The target was an SDR family oxidoreductase from Streptomyces.

Target sequence: MLRPLNLAGRSGDSVTAFVRNPAALGDLAERVTPVTGDATSQRDLAAAAIGHDAIVSALGRGNSVRADGLFTRASAAVIGAAKEVGVSRLVWLSSFGVGDTFDWSSTPQKLIYSTLLRSIYADKEIADESIRSSGLDWTVVYPTRLTHGPAIGTYSAGDRLPMKGNPTISRADVAAFMHQAAHGSEWINRTAVISD

Starting antibody Fv, with heavy chain (HC) and light chain (LC) each numbered sequentially: VH: QVKLQQSGAEFVKAGASVKLSCKTSGYSFTILLLHWVKQSPGQGLEWIGEINPKSGTANYNQKFKGKATLTVDKSSSTAYMHLNSLTSEDSAVYYCTSDTLTDSSWGQGTTVTVSS VL: DIELTQSPLSLPVSLGDQASISCTSSQSLVYKPGLNMLHWYLQKPGQSPKLLIYTASNRASGVPDRFSGSGSGTDFTLKISRVEAADLGIYFCSQLLEDPQTFGGGTKLEIK

The predicted pose of the binder on its target:
């Protein structure tokens, strides 16, 4: 899983990927400019976002289930950075099952979310609400369980998707959706559930 | 540790309705996901449905749609199940439960007896 | 709906015996590799069910190590290495992979 990843404009395309591991971008790496740094530092995020039209954030905790407030601090930093440098477009990656989407999840998803991911999901819920309340041109993205498969380009995206068992989406398809959302207006001020 | 205290036995006539209660303690009511389960005499256990006390959203086993209605009262930390149009087939012990992946808490059960 | 079939329906034992109870699912209970959504419960006379084994093979808190669960996919087994009087009652398996949650028909463990 990706450690902290924020995307903010690339040369000529105004999208820069703020990532810990650029290889985790897959095919998207050729379409964005990767930048590494501290995802909870407003200064680092502002520096990476200067001169760009959008910020794309795909922050993760790898295999850790410890909350420690990472997502709350990262959302505050990226909102502050966006306002500081005058970038209004923010595509923010969260997780399906956070907040209101919990009720839409399948039985096994509910058990996993409430038992193993409760503290991380509580942190993400606070972060996601701060993004929605930021006044930015935001999109909050809720992928189903992430996999390492190739992009298949046929993922579903909607305000709500039906859930059965343990649906998944490749990280490559998540990156493709987030890049598309950053360059369009369809998902401005909307929450997107995505799944393969 | 979640504790689930259910209402007392019900003796009702066919065609009537009954409302069962399940009072929770030991954890925040809005963190729980509550389930209702039917145990008929000589038969197995049947899941009726679940309710999220935070949102009030219920999800039902298709067999019990129209029979059972699940509600919550956040101020009293109490969940309710309303059973309508009772028949002898509804005579059973009804449990409320709260499950995680690694733990399961069950109320003591409420016996409903339906007479002709 | 996922059907669970338990066998035997009744299992008479002497105290100290090993006991083995089977649960077979009409379809795979795998959520992801290594994680099967199958629980085992014990209902003692006059009591509500209590969790013994979660996710096929893990003992719930306070459950003695003489209880063990095994199996994957569609076939699951609960074993009691040395039956004690406190172990008597009805054992249920249950799947939590799909709505509606479903239960096996039960296995009554009783003294010969």
């Amino acid at each position: 899983m990706l450690r902290p990843l924020n995307l903010a404009g690339r040369s000529g395309d105004s999208v820069t990927a703020f990532v810990r591991n650029p290889a985790a971008l897959g095919d998207l790496a050729e379409r964005v400019t990767p930048v590494t740094g501290d995802a909870t530092s407003q200064r680092d995020l502002a520096a990476a976002a200067i001169g760009h039209d959008a910020i794309v954030s795909a922050l993760g905790r790898g295999n850790s289930v410890r909350a420690d407030g990472l997502f709350t601090r990262a959302s505050a930093a990226v909102i502050g950075a966006a306002k500081e440098v005058g970038v209004s477009r923010l595509v923010w990656l969260s997780s399906f099952g956070v907040g209101d989407t919990f009720d839409w999840s399948s039985t096994p998803q509910k058990l996993i979310y409430s038992t193993l991911l409760r503290s991380i999901y509580a942190d993400k819920e606070i972060a996601d609400e701060s993004i929605r309340s930021s006044g930015l041109d935001w999109t909050v993205v809720y992928p189903t369980r992430l996999t390492h498969g190739p992009a298949i380009g046929t993922y579903s995206a909607g305000d709500r998707l039906p859930m059965k068992g343990n649906p998944t989406i490749s990280r490559a398809d998540v990156a493709a959706f987030m890049h598309q959302a950053a360059h369009g207006s369809e998902w401005i001020n909307r929450t997107a559930v995505i799944s393969d | 540790q979640v504790k689930l205290q259910q209402s007392g036995a019900e003796f009702v006539k066919a065609g009537a309705s009954v409302k069962l209660s399940c009072k929770t303690s030991g954890y925040s009511f809005t963190i729980l996901l509550l389930h209702w389960v039917k145990q008929s005499p000589g038969q197995g256990l049947e899941w009726i449905g679940e309710i999220n006390p935070k949102s009030g959203t219920a999800n039902y086993n298709q067999k019990f749609k129209g029979k059972a209605t699940l509600t919550v009262d956040k101020s009293s930390s109490t969940a309710y199940m309303h059973l309508n149009s009772l028949t002898s087939e509804d005579s059973a012990v009804y449990y409320c439960t709260s499950d995680t992946l690694t733990d399961s808490s069950w109320g003591q059960g409420t016996t409903v007896t339906v007479s002709s | 709906d996922i059907e669970l079939t338990q066998s035997p329906l009744s299992l008479p034992v002497s105290l100290g015996d090993q006991a083995s109870i089977s649960c077979t699912s009409s379809q795979s209970l795998v959520y992801k590799p290594g994680l099967n959504m199958l629980h085992w419960y014990l209902q003692k006379p006059g009591q509500s069910p209590k969790l013994l084994i979660y996710t096929a093979s893990n003992r719930a808190s306070g459950v003695p190590d003489r209880f063990s669960g095994s199996g994957s996919g569609t076939d699951f087994t609960l074993k009691i290495s040395r039956v004690e009087a406190a172990d008597l009652g009805i054992y249920f398996c249950s799947q939590l992979l799909e709505d509606p949650q479903t239960f096996g028909g039960g296995t009554k463990l009783e003294i010969k």

The structures and effects described here are model predictions, untested by experiment.

## Round 1: LC Met37→Trp

Binding was modelled for LC Met37→Trp, which hurt it severely. Met37, in CDR-L1, had rested against target Pro108, but with tryptophan no reliable pose emerged. The rigid indole was probably too bulky for a space that suited flexible methionine. The starting design remained the parent sequence, the best so far.

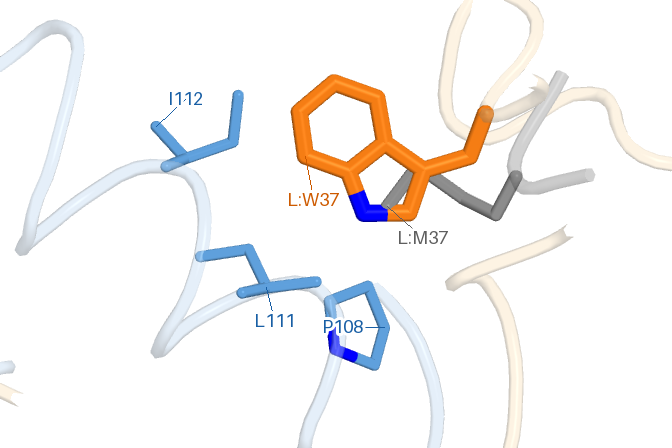
LC Met37→Trp is shown near target Pro108, Leu111 and Ile112, with the old side chain gray, the new one orange and target residues blue. Throughout, dashed lines are the polar contacts of just the one model drawn; the description keeps to bonds found in a majority of the models.

## Round 2: LC Lys32→Glu

The LC Lys32→Glu mutant looked like an improvement in predicted binding. Lys32, in CDR-L1, had only grazed target Arg145 and Asn166. Glutamate formed a salt bridge with Arg145, and HC Ile31 gained contact with target Arg118. Replacing a like charge with an opposite one beside Arg145 was the likely benefit. This variant became the parent sequence.

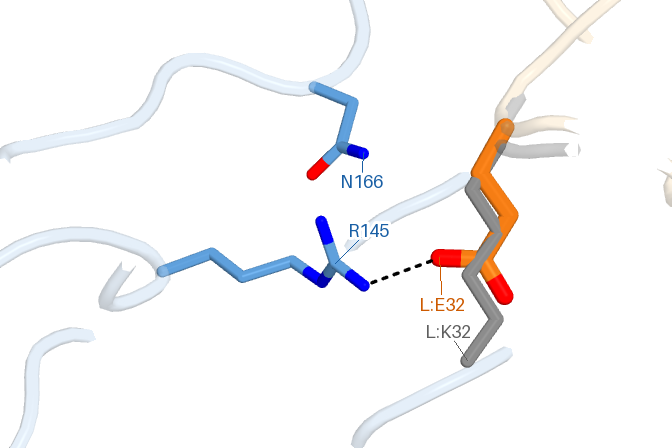
LC Lys32→Glu is shown with target Arg145 and Asn166.

## Round 3: HC Thr102→Val + LC Tyr31→Phe + LC Leu97→Val

The predicted affinity of HC Thr102→Val + LC Tyr31→Phe + LC Leu97→Val came out behind the parent sequence. LC Phe31 kept tyrosine's packing against target Pro108, Ile112 and Asn166 but lost its hydrogen bonds to Asn166. HC Val102 gave up a faint contact with target Thr115, while LC Val97 stayed marginal. HC Leu101 also lost its backbone hydrogen bond to Thr115. The missing bonds may have mattered, but no single mutation could be blamed, and none was kept.

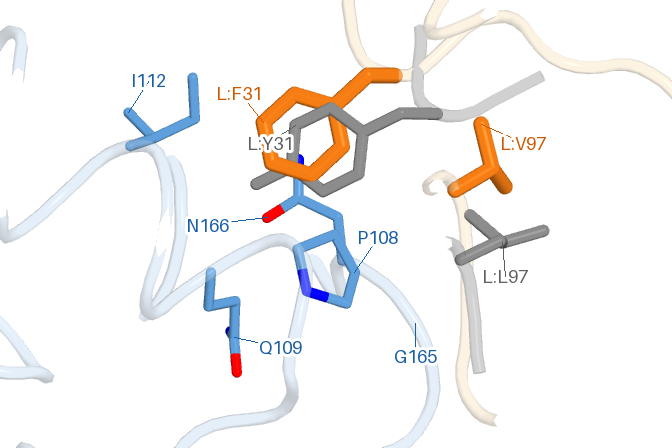
LC Tyr31→Phe and LC Leu97→Val are shown with target Pro108, Ile112, Gly165 and Asn166.

## Round 4: HC Asn59→Asp + LC Met37→Val + LC Leu96→Tyr

Once HC Asn59→Asp + LC Met37→Val + LC Leu96→Tyr was in the sequence, predicted affinity was lower. HC Asp59 turned a glancing contact with target Lys110 into a salt bridge, and LC Tyr96 extended its packing from target Leu111 to Thr107 and Pro108. However, the shorter LC Val37 scarcely reached Pro108, and HC Lys54 lost its salt bridge with target Glu125. Such losses may have outweighed the gains, and the set was dropped.

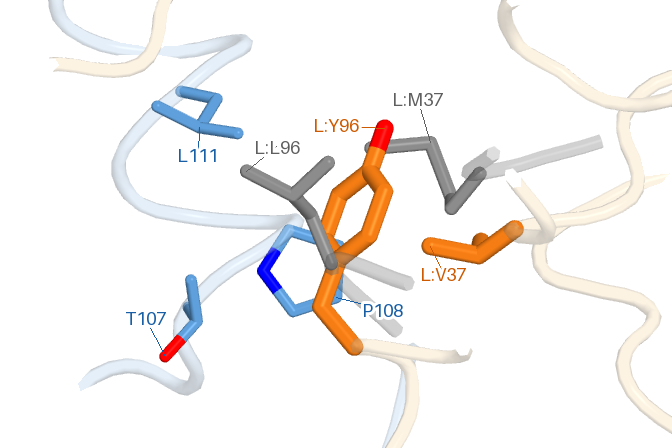
LC Leu96→Tyr and LC Met37→Val are shown with target Thr107, Pro108 and Leu111.

## Round 5: HC Ser55→Phe

Binding was computed for HC Ser55→Phe, which weakened it. In CDR-H2, serine had hydrogen-bonded to target Asp103. Phenylalanine lay against target Gly99 and Asp100 instead, and HC Thr57 lost its packing with Asp103. A nonpolar ring was probably a poor substitute for a hydroxyl on this acidic surface, and serine stayed.

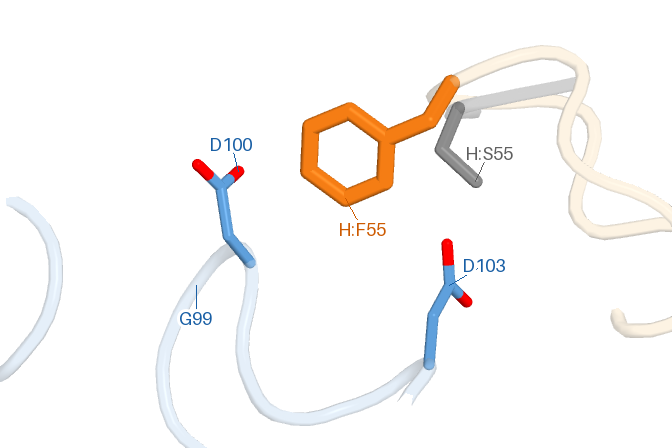
HC Ser55→Phe is shown with target Gly99, Asp100 and Asp103.

## Round 6: LC Glu98→Tyr

The LC Glu98→Tyr mutant looked like a step backward in the predictions. Glu98, in CDR-L3, had formed a salt bridge with target Lys164, whereas tyrosine found no lasting partner. The antibody shifted, and HC Thr100 and Leu101 lost packing and a backbone hydrogen bond, respectively, with target Thr115. A large neutral ring seemed to suit this spot less than an acid did, and it was discarded.

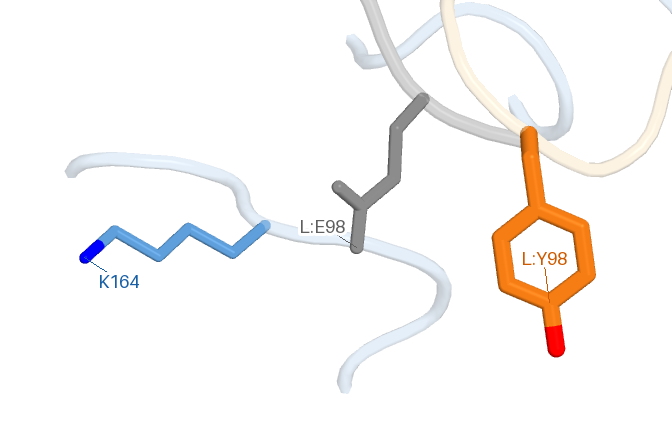
LC Glu98→Tyr is shown with target Lys164.

## Round 7: HC Asp99→Leu + LC Leu97→Ile + LC Glu98→Asp

The modelled affinity of HC Asp99→Leu + LC Leu97→Ile + LC Glu98→Asp came out ahead of the parent sequence. HC Leu99, in CDR-H3, packed against target Leu111, which aspartate had only brushed. LC Ile97 similarly firmed up a faint contact with target Pro108, while the shorter LC Asp98 gave up the salt bridge with target Lys164. LC Met37 also reached Leu111, and LC Gln101 met target Thr107.

Fuller nonpolar coverage of this helical patch plausibly explained the gain, though the round could not divide the credit. All three mutations entered the parent sequence.

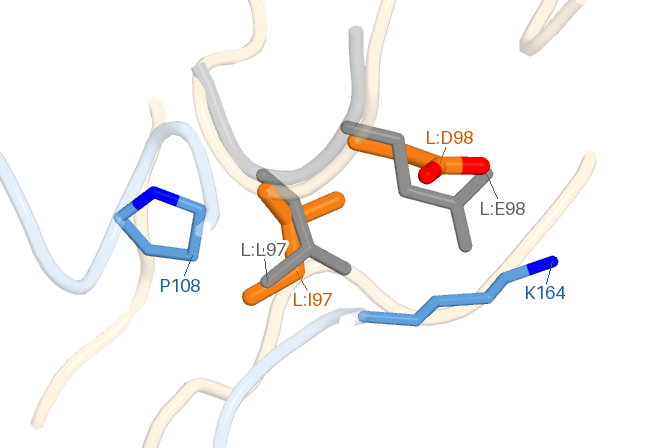
LC Glu98→Asp and LC Leu97→Ile are shown with target Pro108 and Lys164.

## Round 8: LC Leu96→Pro

With LC Leu96→Pro in place, predicted affinity was essentially unchanged. Proline, like leucine, lay against target Leu111. LC Met37 moved from Leu111 to target Ile112, and HC Leu99 and Leu101 lost contact with Leu111 and Ile112, respectively. This CDR-L3 position apparently tolerated either nonpolar residue, and leucine was retained.

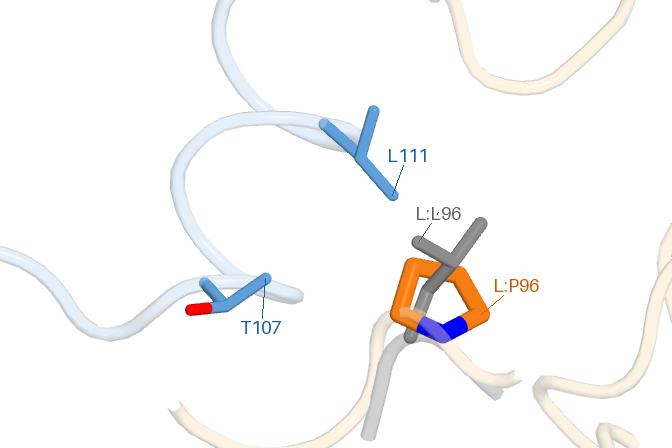
LC Leu96→Pro is shown with target Thr107 and Leu111.

## Round 9: HC Tyr27→Gln + HC Ser55→Arg + LC Asp99→His

Binding was modelled for HC Tyr27→Gln + HC Ser55→Arg + LC Asp99→His, which reduced it. HC Gln27 lacked tyrosine's hydrogen bond to target Arg118. HC Arg55 traded the hydrogen bond to target Asp103 for salt bridges with target Asp100 and Glu125, while LC position 99 remained peripheral. HC Leu101 also lost packing with target Ile112 and Leu116. The new charge pairs apparently did not cover these losses, and the set was rejected.

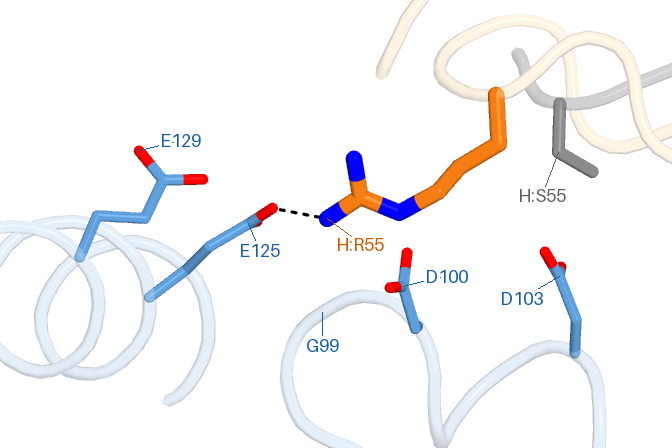
HC Ser55→Arg is shown with target Gly99, Asp100, Asp103 and Glu125.

## Round 10: HC Thr57→Ser + HC Leu101→Tyr + LC Tyr31→Phe

The HC Thr57→Ser + HC Leu101→Tyr + LC Tyr31→Phe mutant looked, frankly, like a large step backward in predicted binding. HC Ser57 still touched target Asp103 but no longer hydrogen-bonded to it. HC Tyr101 lost packing with target Leu111 and Ile112 and the backbone hydrogen bond to Thr115. LC Phe31 kept its backbone bond to target Asn166 but lacked the hydroxyl's. Weakening several anchors together probably explained the size of the drop, and nothing was carried forward.

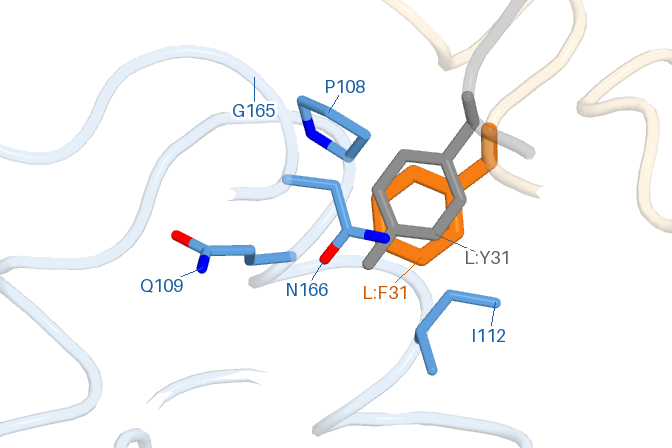
LC Tyr31→Phe is shown with target Pro108, Gln109, Ile112 and Asn166.

## Round 11: HC Leu101→Tyr

The computed affinity of HC Leu101→Tyr alone fell behind the parent sequence. Leucine, in CDR-H3, had nestled among target Leu111, Ile112, Thr115 and Leu116. Tyrosine lost Leu116 and the backbone hydrogen bond to Thr115, while HC Leu99 and LC Leu96 lost Leu111. The ring probably fitted this patch poorly, and leucine stayed. The drop was smaller than in round 10, suggesting that one or both of the other mutations there had added harm.

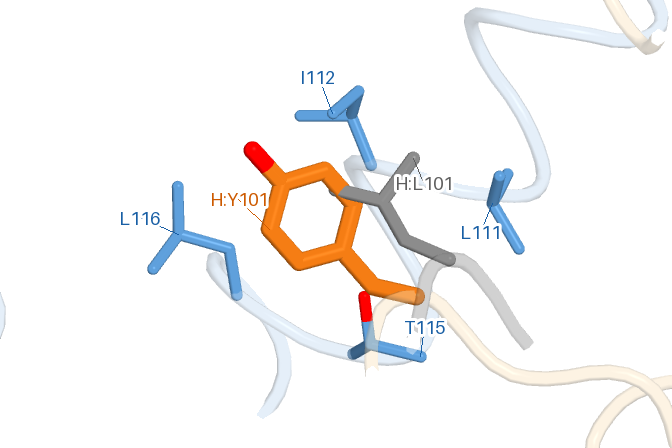
HC Leu101→Tyr is shown with target Leu111, Ile112, Thr115 and Leu116.

## Round 12: HC Asn52→Tyr

Once HC Asn52→Tyr was introduced, expected affinity was lower. Asparagine, in CDR-H2, had both packed against and hydrogen-bonded to target Asp103. Tyrosine contacted target Phe102 instead, and HC Thr57 lost its own bond to Asp103. As at HC position 55, an aromatic ring seemed to disrupt the compact polar cluster around this aspartate. Asparagine was kept.

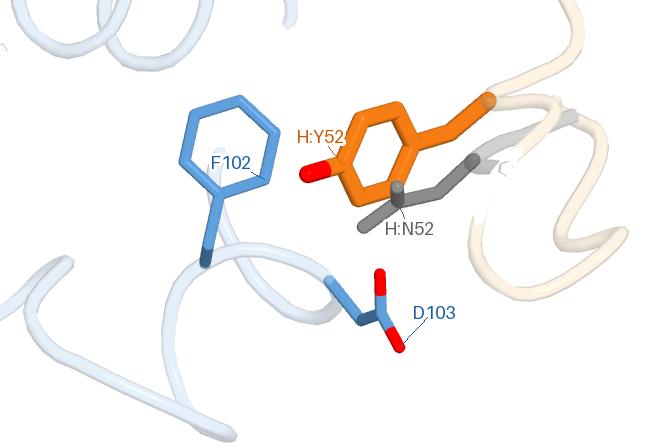
HC Asn52→Tyr is shown with target Phe102 and Asp103.

## Round 13: HC Tyr27→Asn + HC Leu101→Ile + LC Glu32→Val

Binding was predicted for HC Tyr27→Asn + HC Leu101→Ile + LC Glu32→Val, which hurt it. HC Ile101 preserved leucine's contacts, including the backbone hydrogen bond. HC Asn27, however, lost the hydrogen bond to target Arg118, and LC Val32 merely leaned against target Arg145 where glutamate had formed a salt bridge. The lost arginine interactions were the likelier causes, though neither was isolated here. The parent sequence stood.

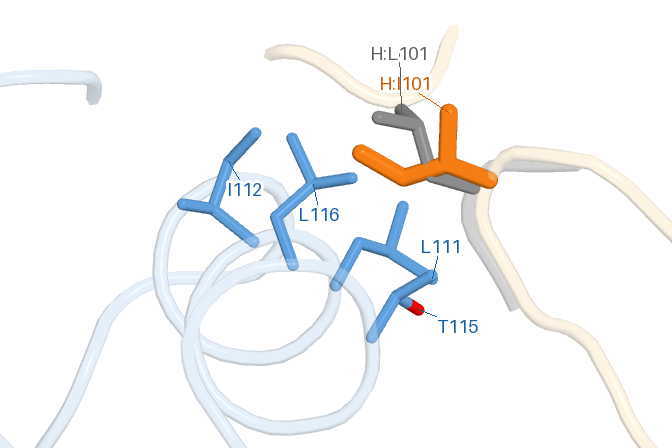
HC Leu101→Ile is shown with target Leu111, Ile112, Thr115 and Leu116.

## Round 14: LC Asp98→Glu

Honestly, the LC Asp98→Glu mutant looked like a wash in the predictions. Both acids only skimmed target Thr107 and Lys164, so restoring glutamate did not restore the earlier salt bridge. This suggested that the gain in round 7 came from HC Leu99, LC Ile97 or both. Aspartate was retained.

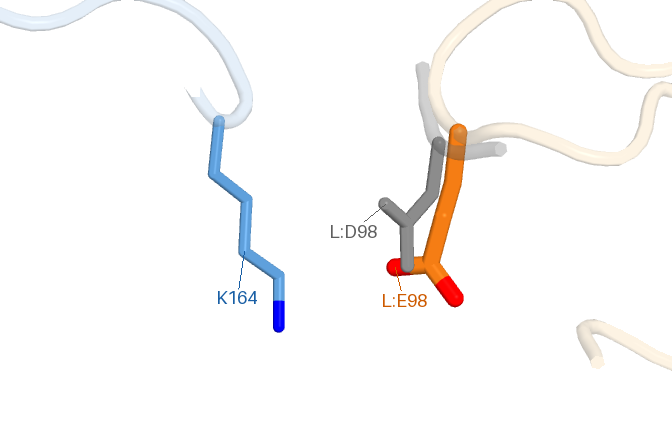
LC Asp98→Glu is shown with target Lys164.

## Round 15: HC Leu101→Asn

The predicted affinity of HC Leu101→Asn came out far behind the parent sequence. Asparagine still touched target Thr115 and Leu116 but lost Leu111, Ile112 and the backbone hydrogen bond to Thr115. The antibody moved, and HC Glu50 lost its salt bridge with target Lys110. Together with the tyrosine result, this suggested that the site needed both nonpolar character and a leucine-like shape. The mutation was dropped.

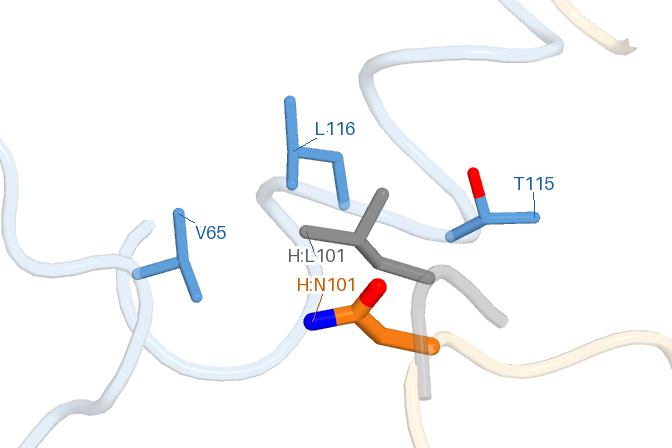
HC Leu101→Asn is shown with target Val65, Thr115 and Leu116, with the old binder laid onto the new pose.

## The final design and the target's preferences

The best design was that of round 7, carrying HC Asp99→Leu + LC Lys32→Glu + LC Leu97→Ile + LC Glu98→Asp. Its predicted binding was far better than that of the starting design, and its interface was modelled with confidence.

Final sequence: VH: QVKLQQSGAEFVKAGASVKLSCKTSGYSFTILLLHWVKQSPGQGLEWIGEINPKSGTANYNQKFKGKATLTVDKSSSTAYMHLNSLTSEDSAVYYCTSLTLTDSSWGQGTTVTVSS VL: DIELTQSPLSLPVSLGDQASISCTSSQSLVYEPGLNMLHWYLQKPGQSPKLLIYTASNRASGVPDRFSGSGSGTDFTLKISRVEAADLGIYFCSQLIDDPQTFGGGTKLEIK

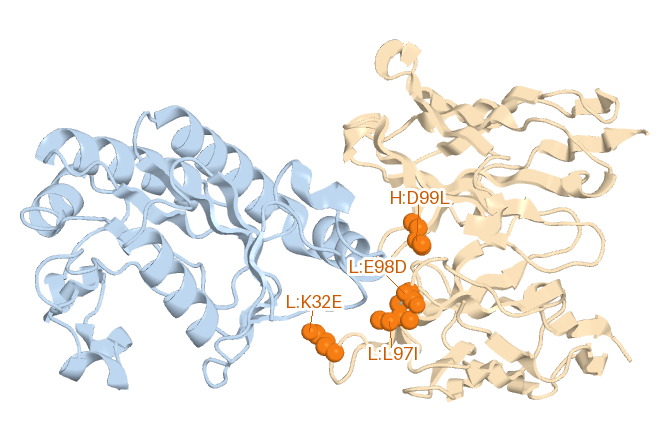
The final complex is shown with the target pale blue, the binder pale orange and side chains that differ from the start as orange spheres.

The predictions favored medium-sized nonpolar side chains over the target's helical patch of Pro108, Leu111, Ile112, Thr115 and Leu116. HC Leu101 was central, supported by HC Leu99, LC Met37, LC Ile97 and leucine or proline at LC 96.

Around that patch, they favored matched polar partners. LC Glu32 paired with target Arg145, HC Glu50 with target Lys110, and HC Lys54 with target Glu125. The compact HC Asn52, Ser55 and Thr57 hydrogen-bonded to target Asp103, and either acid served at LC 98. Tyrosines at HC 27 and LC 31, bonded to target Arg118 and Asn166 respectively, seemed worth keeping, though they were changed only in combinations.

The predictions argued against bulky aromatic replacements at LC 37, LC 98, HC 52, HC 55 and HC 101, a polar amide at HC 101, and a positive charge facing target Arg145.